# Fitting a Minibinder to a Helix and Loop of PhoP

How do you hold on to a surface that is greasy in the middle and charged around the edge? Nonpolar groups gain from being covered, but charges and backbone carbonyls give up water only at a price. That is the problem posed by this site on the alkaline phosphatase synthesis transcriptional regulatory protein PhoP, from unclassified Phycisphaerae.

The target: MKRILICDDERHVIEGLRFLLRGPERVIVTAADGVEGQQRFTDQTPDLLITDVMMPRMSGLELVAWVRRQPRLTGLPIVILTAKGQAQDAEAAQNMWGAVVMAKPFDPNQLRERVAAMLEGAPCAAAKSR

The 72-residue starting binder: GPSEEAKRKHKRDFEAAQARHLKKQADKSGLDVADFPDNDAVEAAMPPEYVDAFEEEMAGEFERLYDKYFRQ

Predicted starting complex, target first:
Amino acid sequence: MKRILICDDERHVIEGLRFLLRGPERVIVTAADGVEGQQRFTDQTPDLLITDVMMPRMSGLELVAWVRRQPRLTGLPIVILTAKGQAQDAEAAQNMWGAVVMAKPFDPNQLRERVAAMLEGAPCAAAKSR
Amino acid sequence: GPSEEAKRKHKRDFEAAQARHLKKQADKSGLDVADFPDNDAVEAAMPPEYVDAFEEEMAGEFERLYDKYFRQ
């Protein structure tokens, strides 16, 4: 059973991603911001994190930084969804934290395929190349 | 990025589709959505084959509506 945590402050986007990414042997857990995202890690560590950048209280980049500072989570697959105007911040997160970055609007099929590969234990290409 | 209007229309249409498809599958499974506090409770009560059908319908709706409002 693989646990996917989705963090985004737009509820209908969270729900859409939940439907898009649901599959056998998967549990989707959601958070509306980074603080709630941290709580989900405390409740039960996810196998994959998908987070938006701009969220209230705690940004997705702050959440990723917090995750990566925990030694047991250094290998956790992370996908960051970013608007085109945030490319510089996302590139920094990719280089510093080893996260996969996908620009919005994203291709739903590409996201589905990337998540499947990451959950199957294949190292993400961004993490390996860094 | 997309306009605030596109986001609002996407949200409205997606939530309307969700309610419609959930009711349809719940009805087929013998459940009345009015007996439940929210959509999550309905999904948890539906037999797996109806949940699978509902989710497949909604994955398609998300892709279609995302393309409609946010592509180009």

The site spans a target helix bearing His12, Glu15, Gly16, Phe19 and Leu20, and a nearby stretch from Pro105 to Arg112. All structures and effects here are computed, by comparing predicted interfaces, and none is measured. Replacements are always in the binder, and each variant is judged against the reference, the best design up to that point.

## Around the target's Phe19

Problem: If we make F54Q/F62Q, do we lose predicted affinity?

Solution: Yes, it falls sharply. The binder's Phe54 rests on target Phe19, while its Phe62 covers target Gly16, Leu20 and Phe106. With both glutamines, no reliable complex emerges. Polar amides probably suit these oily surfaces poorly, though we cannot apportion the blame.

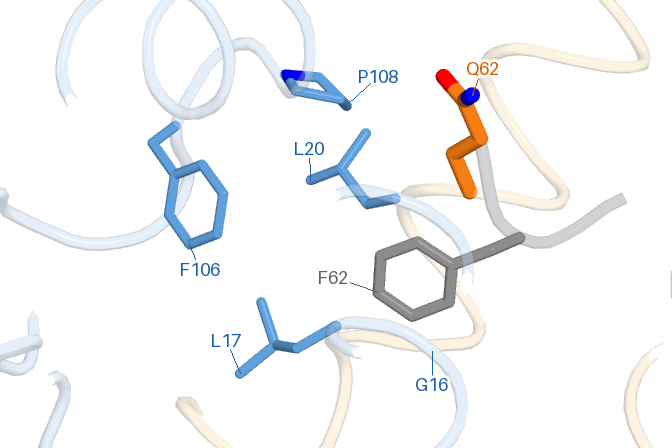
F62Q near target Gly16, Leu20 and Phe106, with the old side chain gray, the new one orange and target residues blue. These views use one predicted model apiece and draw its polar contacts as dashes; the discussion ignores those that don't recur across predictions.

Problem: How is the computed favourability of binding affected by M58I?

Solution: It goes down a long way. Binder Met58 also touches target Phe19, and isoleucine leaves the binder's placement uncertain. Both are hydrophobic, so shape is the likelier issue: isoleucine is shorter and branches near the backbone.

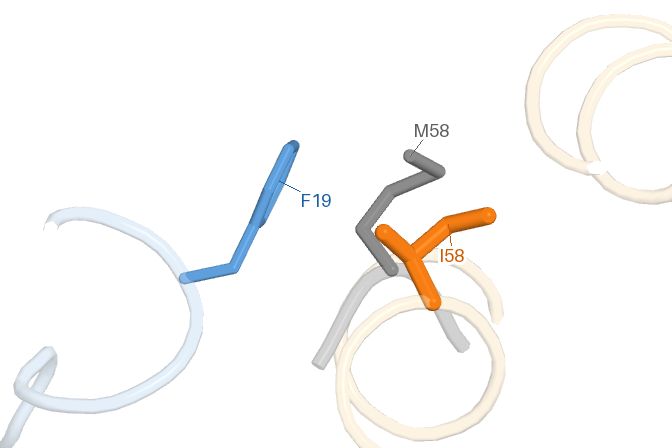
M58I beside target Phe19.

Problem: Does the F14Y/E63D variant enhance predicted binding?

Solution: No, it greatly reduces it. Binder Phe14 lies across target His12, Glu15, Gly16 and Phe19, and binder Glu63 forms a salt bridge with target Arg112. The variant has no dependable docking. The added hydroxyl, the shortened acid or both could be responsible.

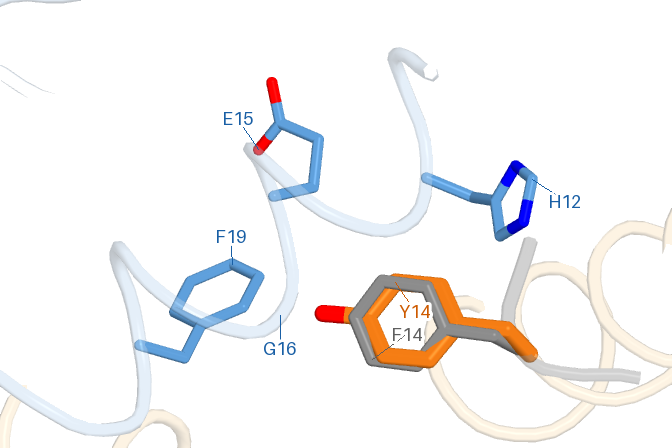
F14Y against target His12, Glu15, Gly16 and Phe19.

Problem: What's F54A likely to do to binding?

Solution: Likely diminish it. Alanine removes a ring that meets target Phe19, and the modelled arrangement becomes unreliable. That aromatic contact appears to matter in its own right.

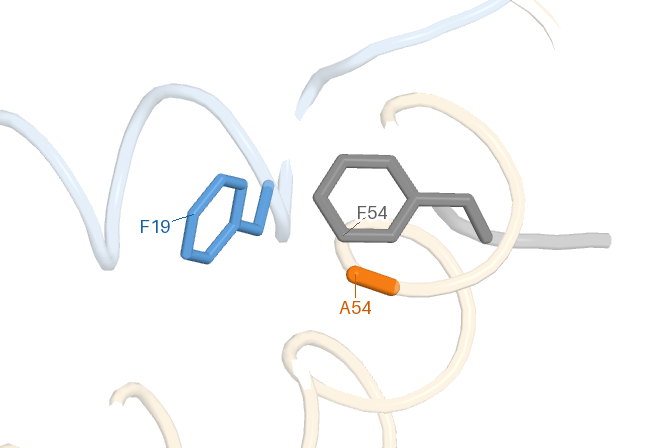
F54A next to target Phe19.

## At the target's His12

Problem: If we make H10F, do we lose predicted affinity?

Solution: No, we gain it. Binder His10 touches and hydrogen-bonds to target His12. Phenylalanine gives up the bond, keeps the packing and also reaches target Val13, suggesting that nonpolar coverage is worth more here. This variant becomes the reference.

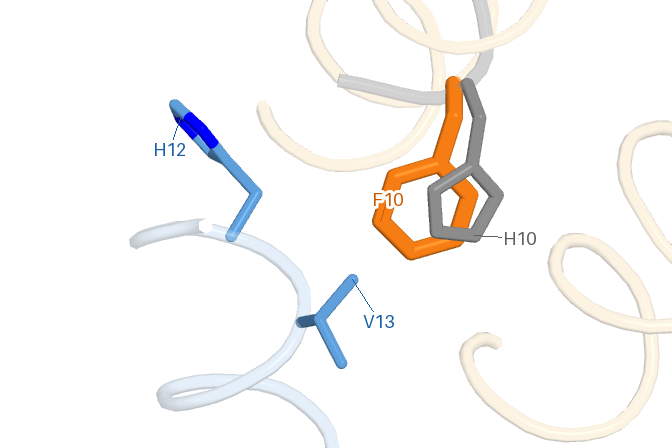
H10F with target His12 and Val13.

Problem: How is the computed favourability of binding affected by E15Q?

Solution: It is essentially unaffected. The binder's Glu15 hydrogen-bonds to target His12, whereas glutamine simply leans against it. Neither the bond nor the charge seems important, and the reference keeps glutamate.

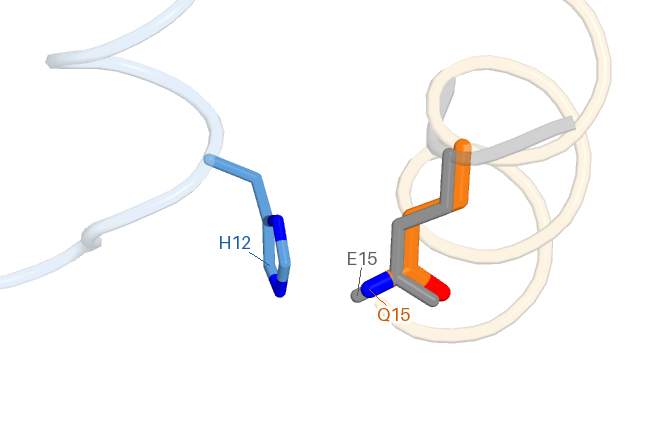
E15Q beside target His12.

## Along the loop at Pro105

Problem: Does the R71M variant enhance predicted binding?

Solution: No, it reduces it. Binder Arg71 lies against target Pro105 and pairs with target Asp107. Methionine touches both and adds target Phe106, but cannot form the salt bridge. The extra packing apparently fails to repay that loss.

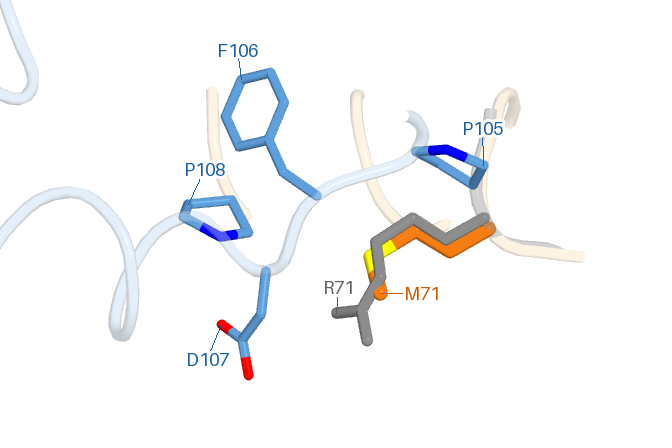
R71M along target Pro105, Phe106 and Asp107.

Problem: What's Y66D likely to do to binding?

Solution: Likely diminish it severely. Binder Tyr66 nestles against target Pro105, Phe106 and Pro108 and hydrogen-bonds to the Phe106 backbone. Aspartate yields no trustworthy complex, plausibly because a short, charged group cannot cover these rings.

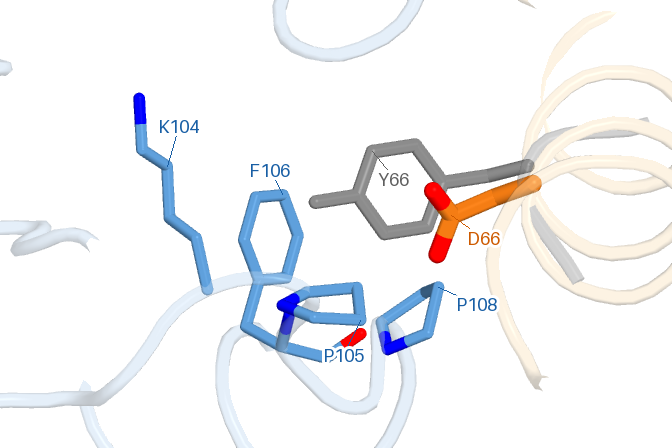
Y66D, laid onto the earlier design's pose, near target Pro105, Phe106 and Pro108.

Problem: If we make Y66V, do we lose predicted affinity?

Solution: Yes, it drops steeply. Valine is nonpolar, yet the docking is again unresolved. Charge alone therefore seems not to explain the aspartate result: both replacements lack tyrosine's reach, ring and hydroxyl.

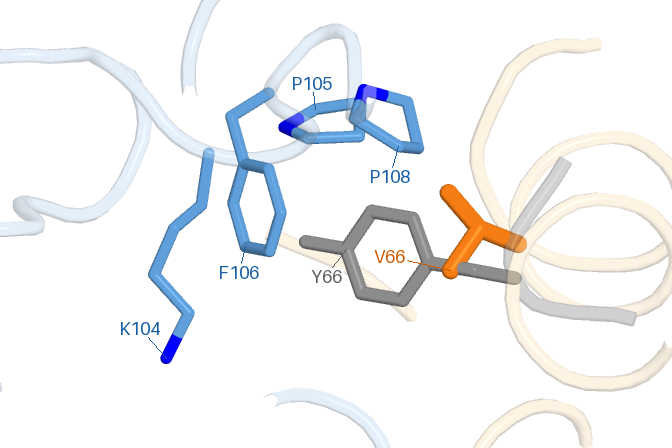
Y66V facing target Pro105, Phe106 and Pro108.

Problem: How is the computed favourability of binding affected by Y66F/R71F?

Solution: It goes far down. Binder position 66 keeps its ring but loses the hydroxyl that bonds to the target backbone, while position 71 loses the charge that meets target Asp107. No convincing complex remains, and either loss could contribute.

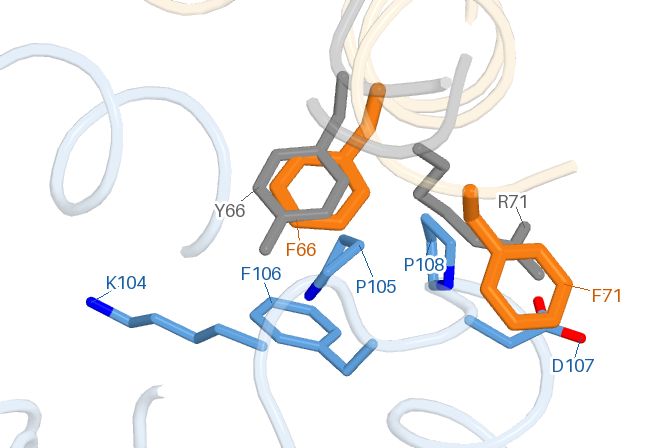
Y66F/R71F at target Pro105, Phe106, Asp107 and Pro108.

## On the face of the target helix

Problem: Does the M58Y variant enhance predicted binding?

Solution: No, it reduces it drastically. A ring might seem a natural partner for target Phe19, but the binder no longer settles into a clear position. Together with M58I, this suggests that the spot suits methionine's slim, flexible chain.

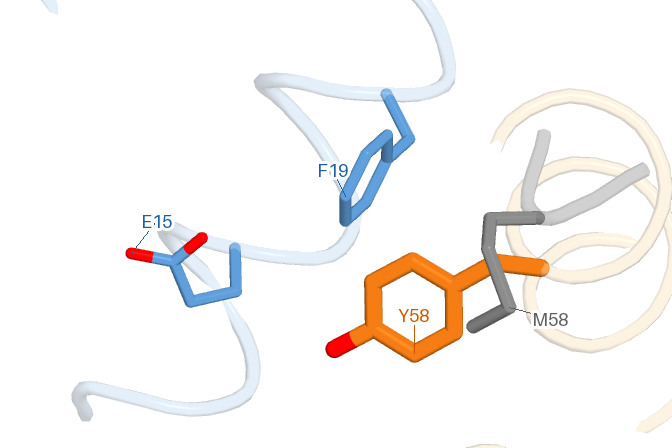
M58Y near target Glu15 and Phe19.

Problem: What's F14L likely to do to binding?

Solution: Likely diminish it. In the reference, binder Phe14 covers target Glu15, Gly16 and Phe19; leucine touches only target His12. Glycine's lack of a side chain leaves a flat patch that a broad ring probably fills better.

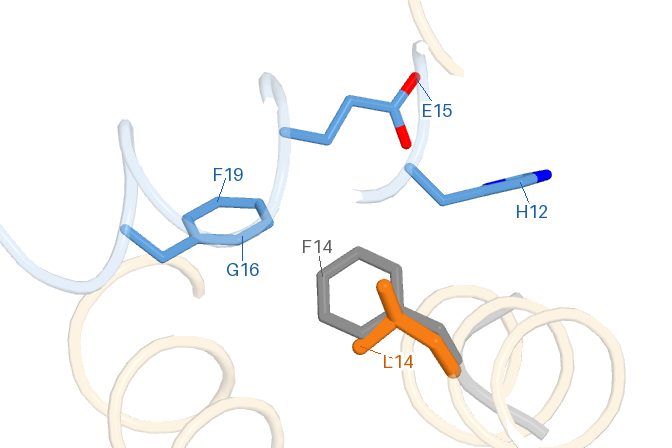
F14L over target His12, Glu15, Gly16 and Phe19.

Problem: If we make Q18I/D67N, do we lose predicted affinity?

Solution: No, we gain it. Binder Gln18 grazes target Phe19, and isoleucine instead brushes target Glu15. Binder position 67 stays at the fringe of target Pro108, while binder Glu63 loses touch with target Leu20. These contacts do not explain the gain, and both replacements enter the reference together.

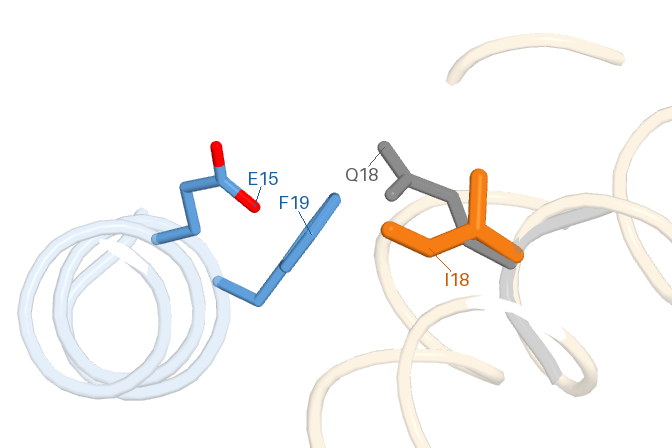
Q18I near target Glu15 and Phe19.

## Between the helix and the loop

Problem: How is the computed favourability of binding affected by E15N/F62M?

Solution: It goes down heavily. At binder position 15, asparagine loses the hydrogen bond to target His12 and most of the contact. Met62 still meets target Gly16 and Leu20, trading Leu17 for Phe106. Elsewhere some contacts form and others break, including binder Phe10's with target His12. The missing ring at 62 is a plausible cause, but is not isolated.

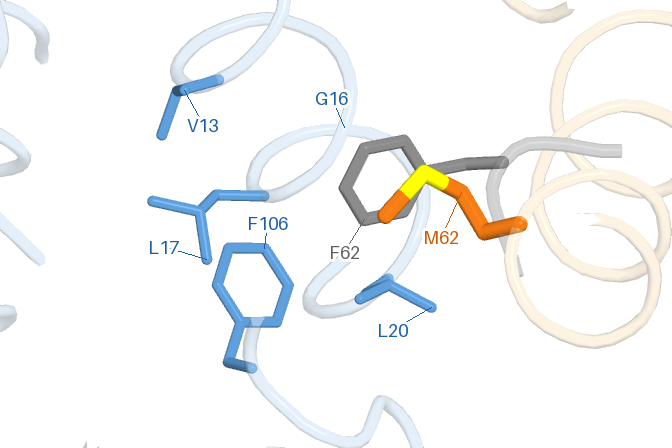
F62M among target Gly16, Leu17, Leu20 and Phe106.

Problem: Does the E63Y variant enhance predicted binding?

Solution: No, it reduces it substantially. Binder Glu63 now touches target Pro108 and hydrogen-bonds to target Asn109. Tyrosine contacts both without that bond, and binder Arg71 loses its own bond to the target's Phe106 backbone. This polar edge may prefer an acid to a bulky ring.

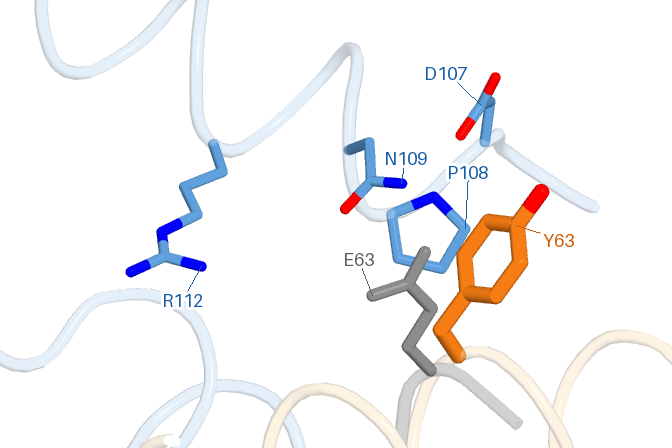
E63Y beside target Pro108, Asn109 and Arg112.

Problem: What's R71M likely to do to binding in the current reference?

Solution: Likely diminish it, this time severely. Here binder Arg71 runs along target Pro105, Phe106 and Asp107 and hydrogen-bonds to the Phe106 backbone. Methionine retains only Pro105. In both backgrounds, arginine's polar tip seems to supply something methionine cannot.

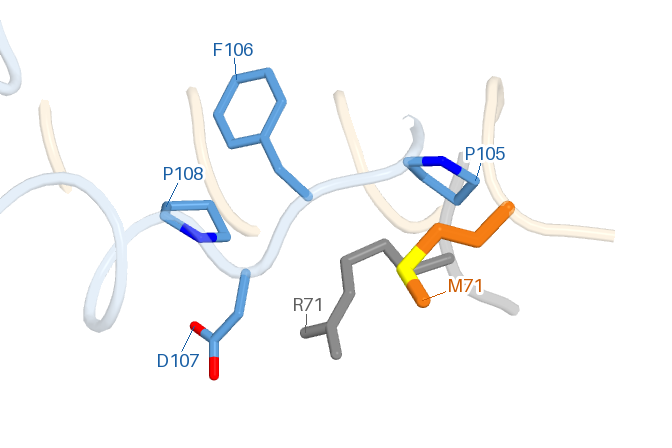
R71M by target Pro105, Phe106 and Asp107.

Problem: If we make F10N/Y66F, do we lose predicted affinity?

Solution: Yes, a great deal. The variant removes the binder's ring on target His12 and its hydroxyl bonded to the target's Phe106 backbone, and the modelled placement becomes doubtful. With both gone, their separate costs are unknown.

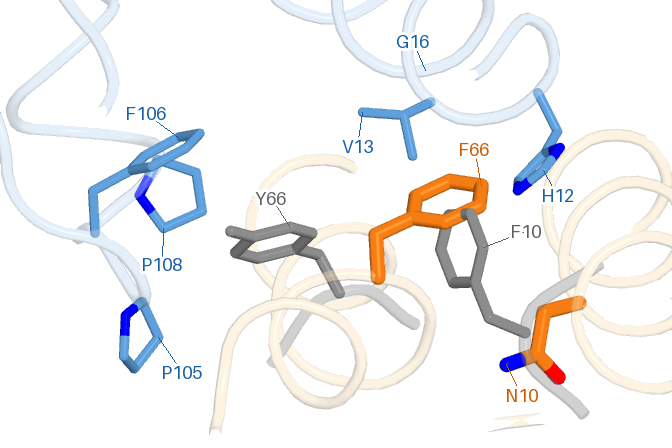
F10N/Y66F with target His12, Val13, Pro105 and Phe106.

Problem: How is the computed favourability of binding affected by Y66L/R71Q?

Solution: It goes down sharply. Binder Tyr66 and Arg71 both pack along the target loop and bond to its backbone. Leucine cannot make such a bond, and glutamine is shorter than arginine and neutral. No credible docking results, though neither replacement can be singled out.

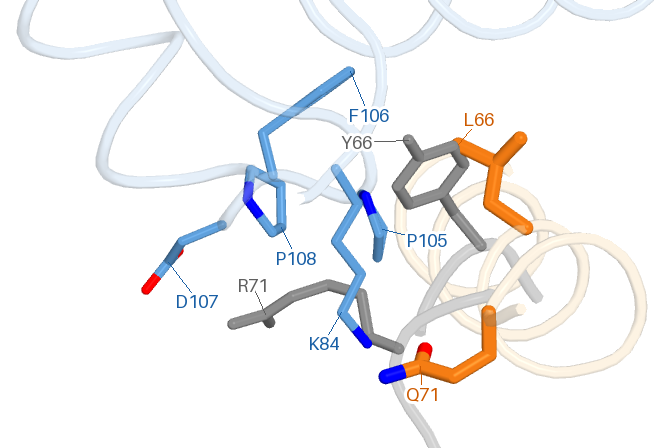
Y66L/R71Q along target Pro105, Phe106, Asp107 and Pro108.

Problem: Does the F62Y variant enhance predicted binding?

Solution: Yes, it enhances it greatly. Like phenylalanine, binder Tyr62 covers target Gly16 and Leu20. It leaves Leu17, reaches Phe106 and Pro108, and hydrogen-bonds to the Phe106 backbone, a bond that binder Tyr66 gives up. Other contacts shift too: binder Asp40 pairs with target Arg11, while binder Lys7 parts from target Glu10. The gain plausibly comes from one side chain tying helix to loop, and this variant becomes the reference.

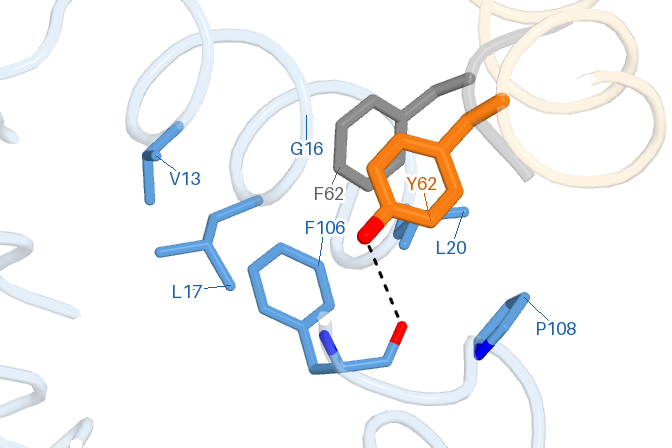
F62Y among target Gly16, Leu20, Phe106 and Pro108.

## What this target wants

The best design carries H10F/Q18I/F62Y/D67N. It has a confidently modelled interface and is predicted to bind far better than the starting binder.

Its sequence: GPSEEAKRKFKRDFEAAIARHLKKQADKSGLDVADFPDNDAVEAAMPPEYVDAFEEEMAGEYERLYNKYFRQ

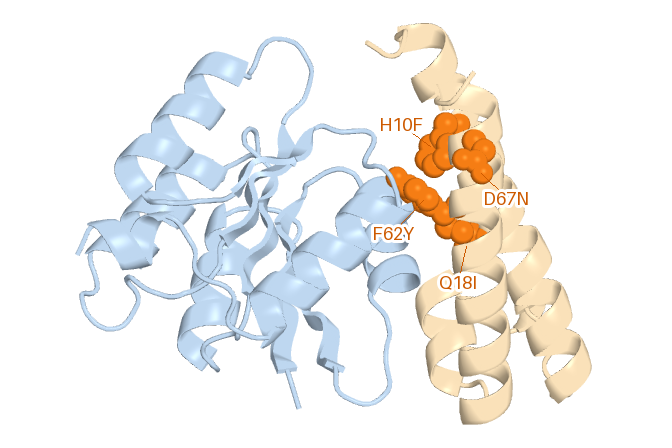
The whole final complex, with the target pale blue, the binder pale orange and side chains that differ from the start as orange spheres.

On the target helix, the predictions favor phenylalanine at binder positions 10, 14 and 54, covering target His12, Gly16 and Phe19, with flexible methionine at 58. Toward the loop they favor tyrosine at 62, combining packing with a backbone hydrogen bond, and tyrosine at 66, against the target's prolines.

At the rim they favor binder Glu63 and Arg71, which in the best design pair with target Arg112 and Asp107. Binder position 15 tolerates glutamine, and Ile18 and Asn67 are supported only as a pair.

The predictions argue against shrinking the rings at 14, 54 or 66, putting branched or bulky side chains at 58, and trading the charges at 63 or 71 for greasier groups. Nonpolar surface appears to pay where its shape fits, and polar groups where the target offers them a partner.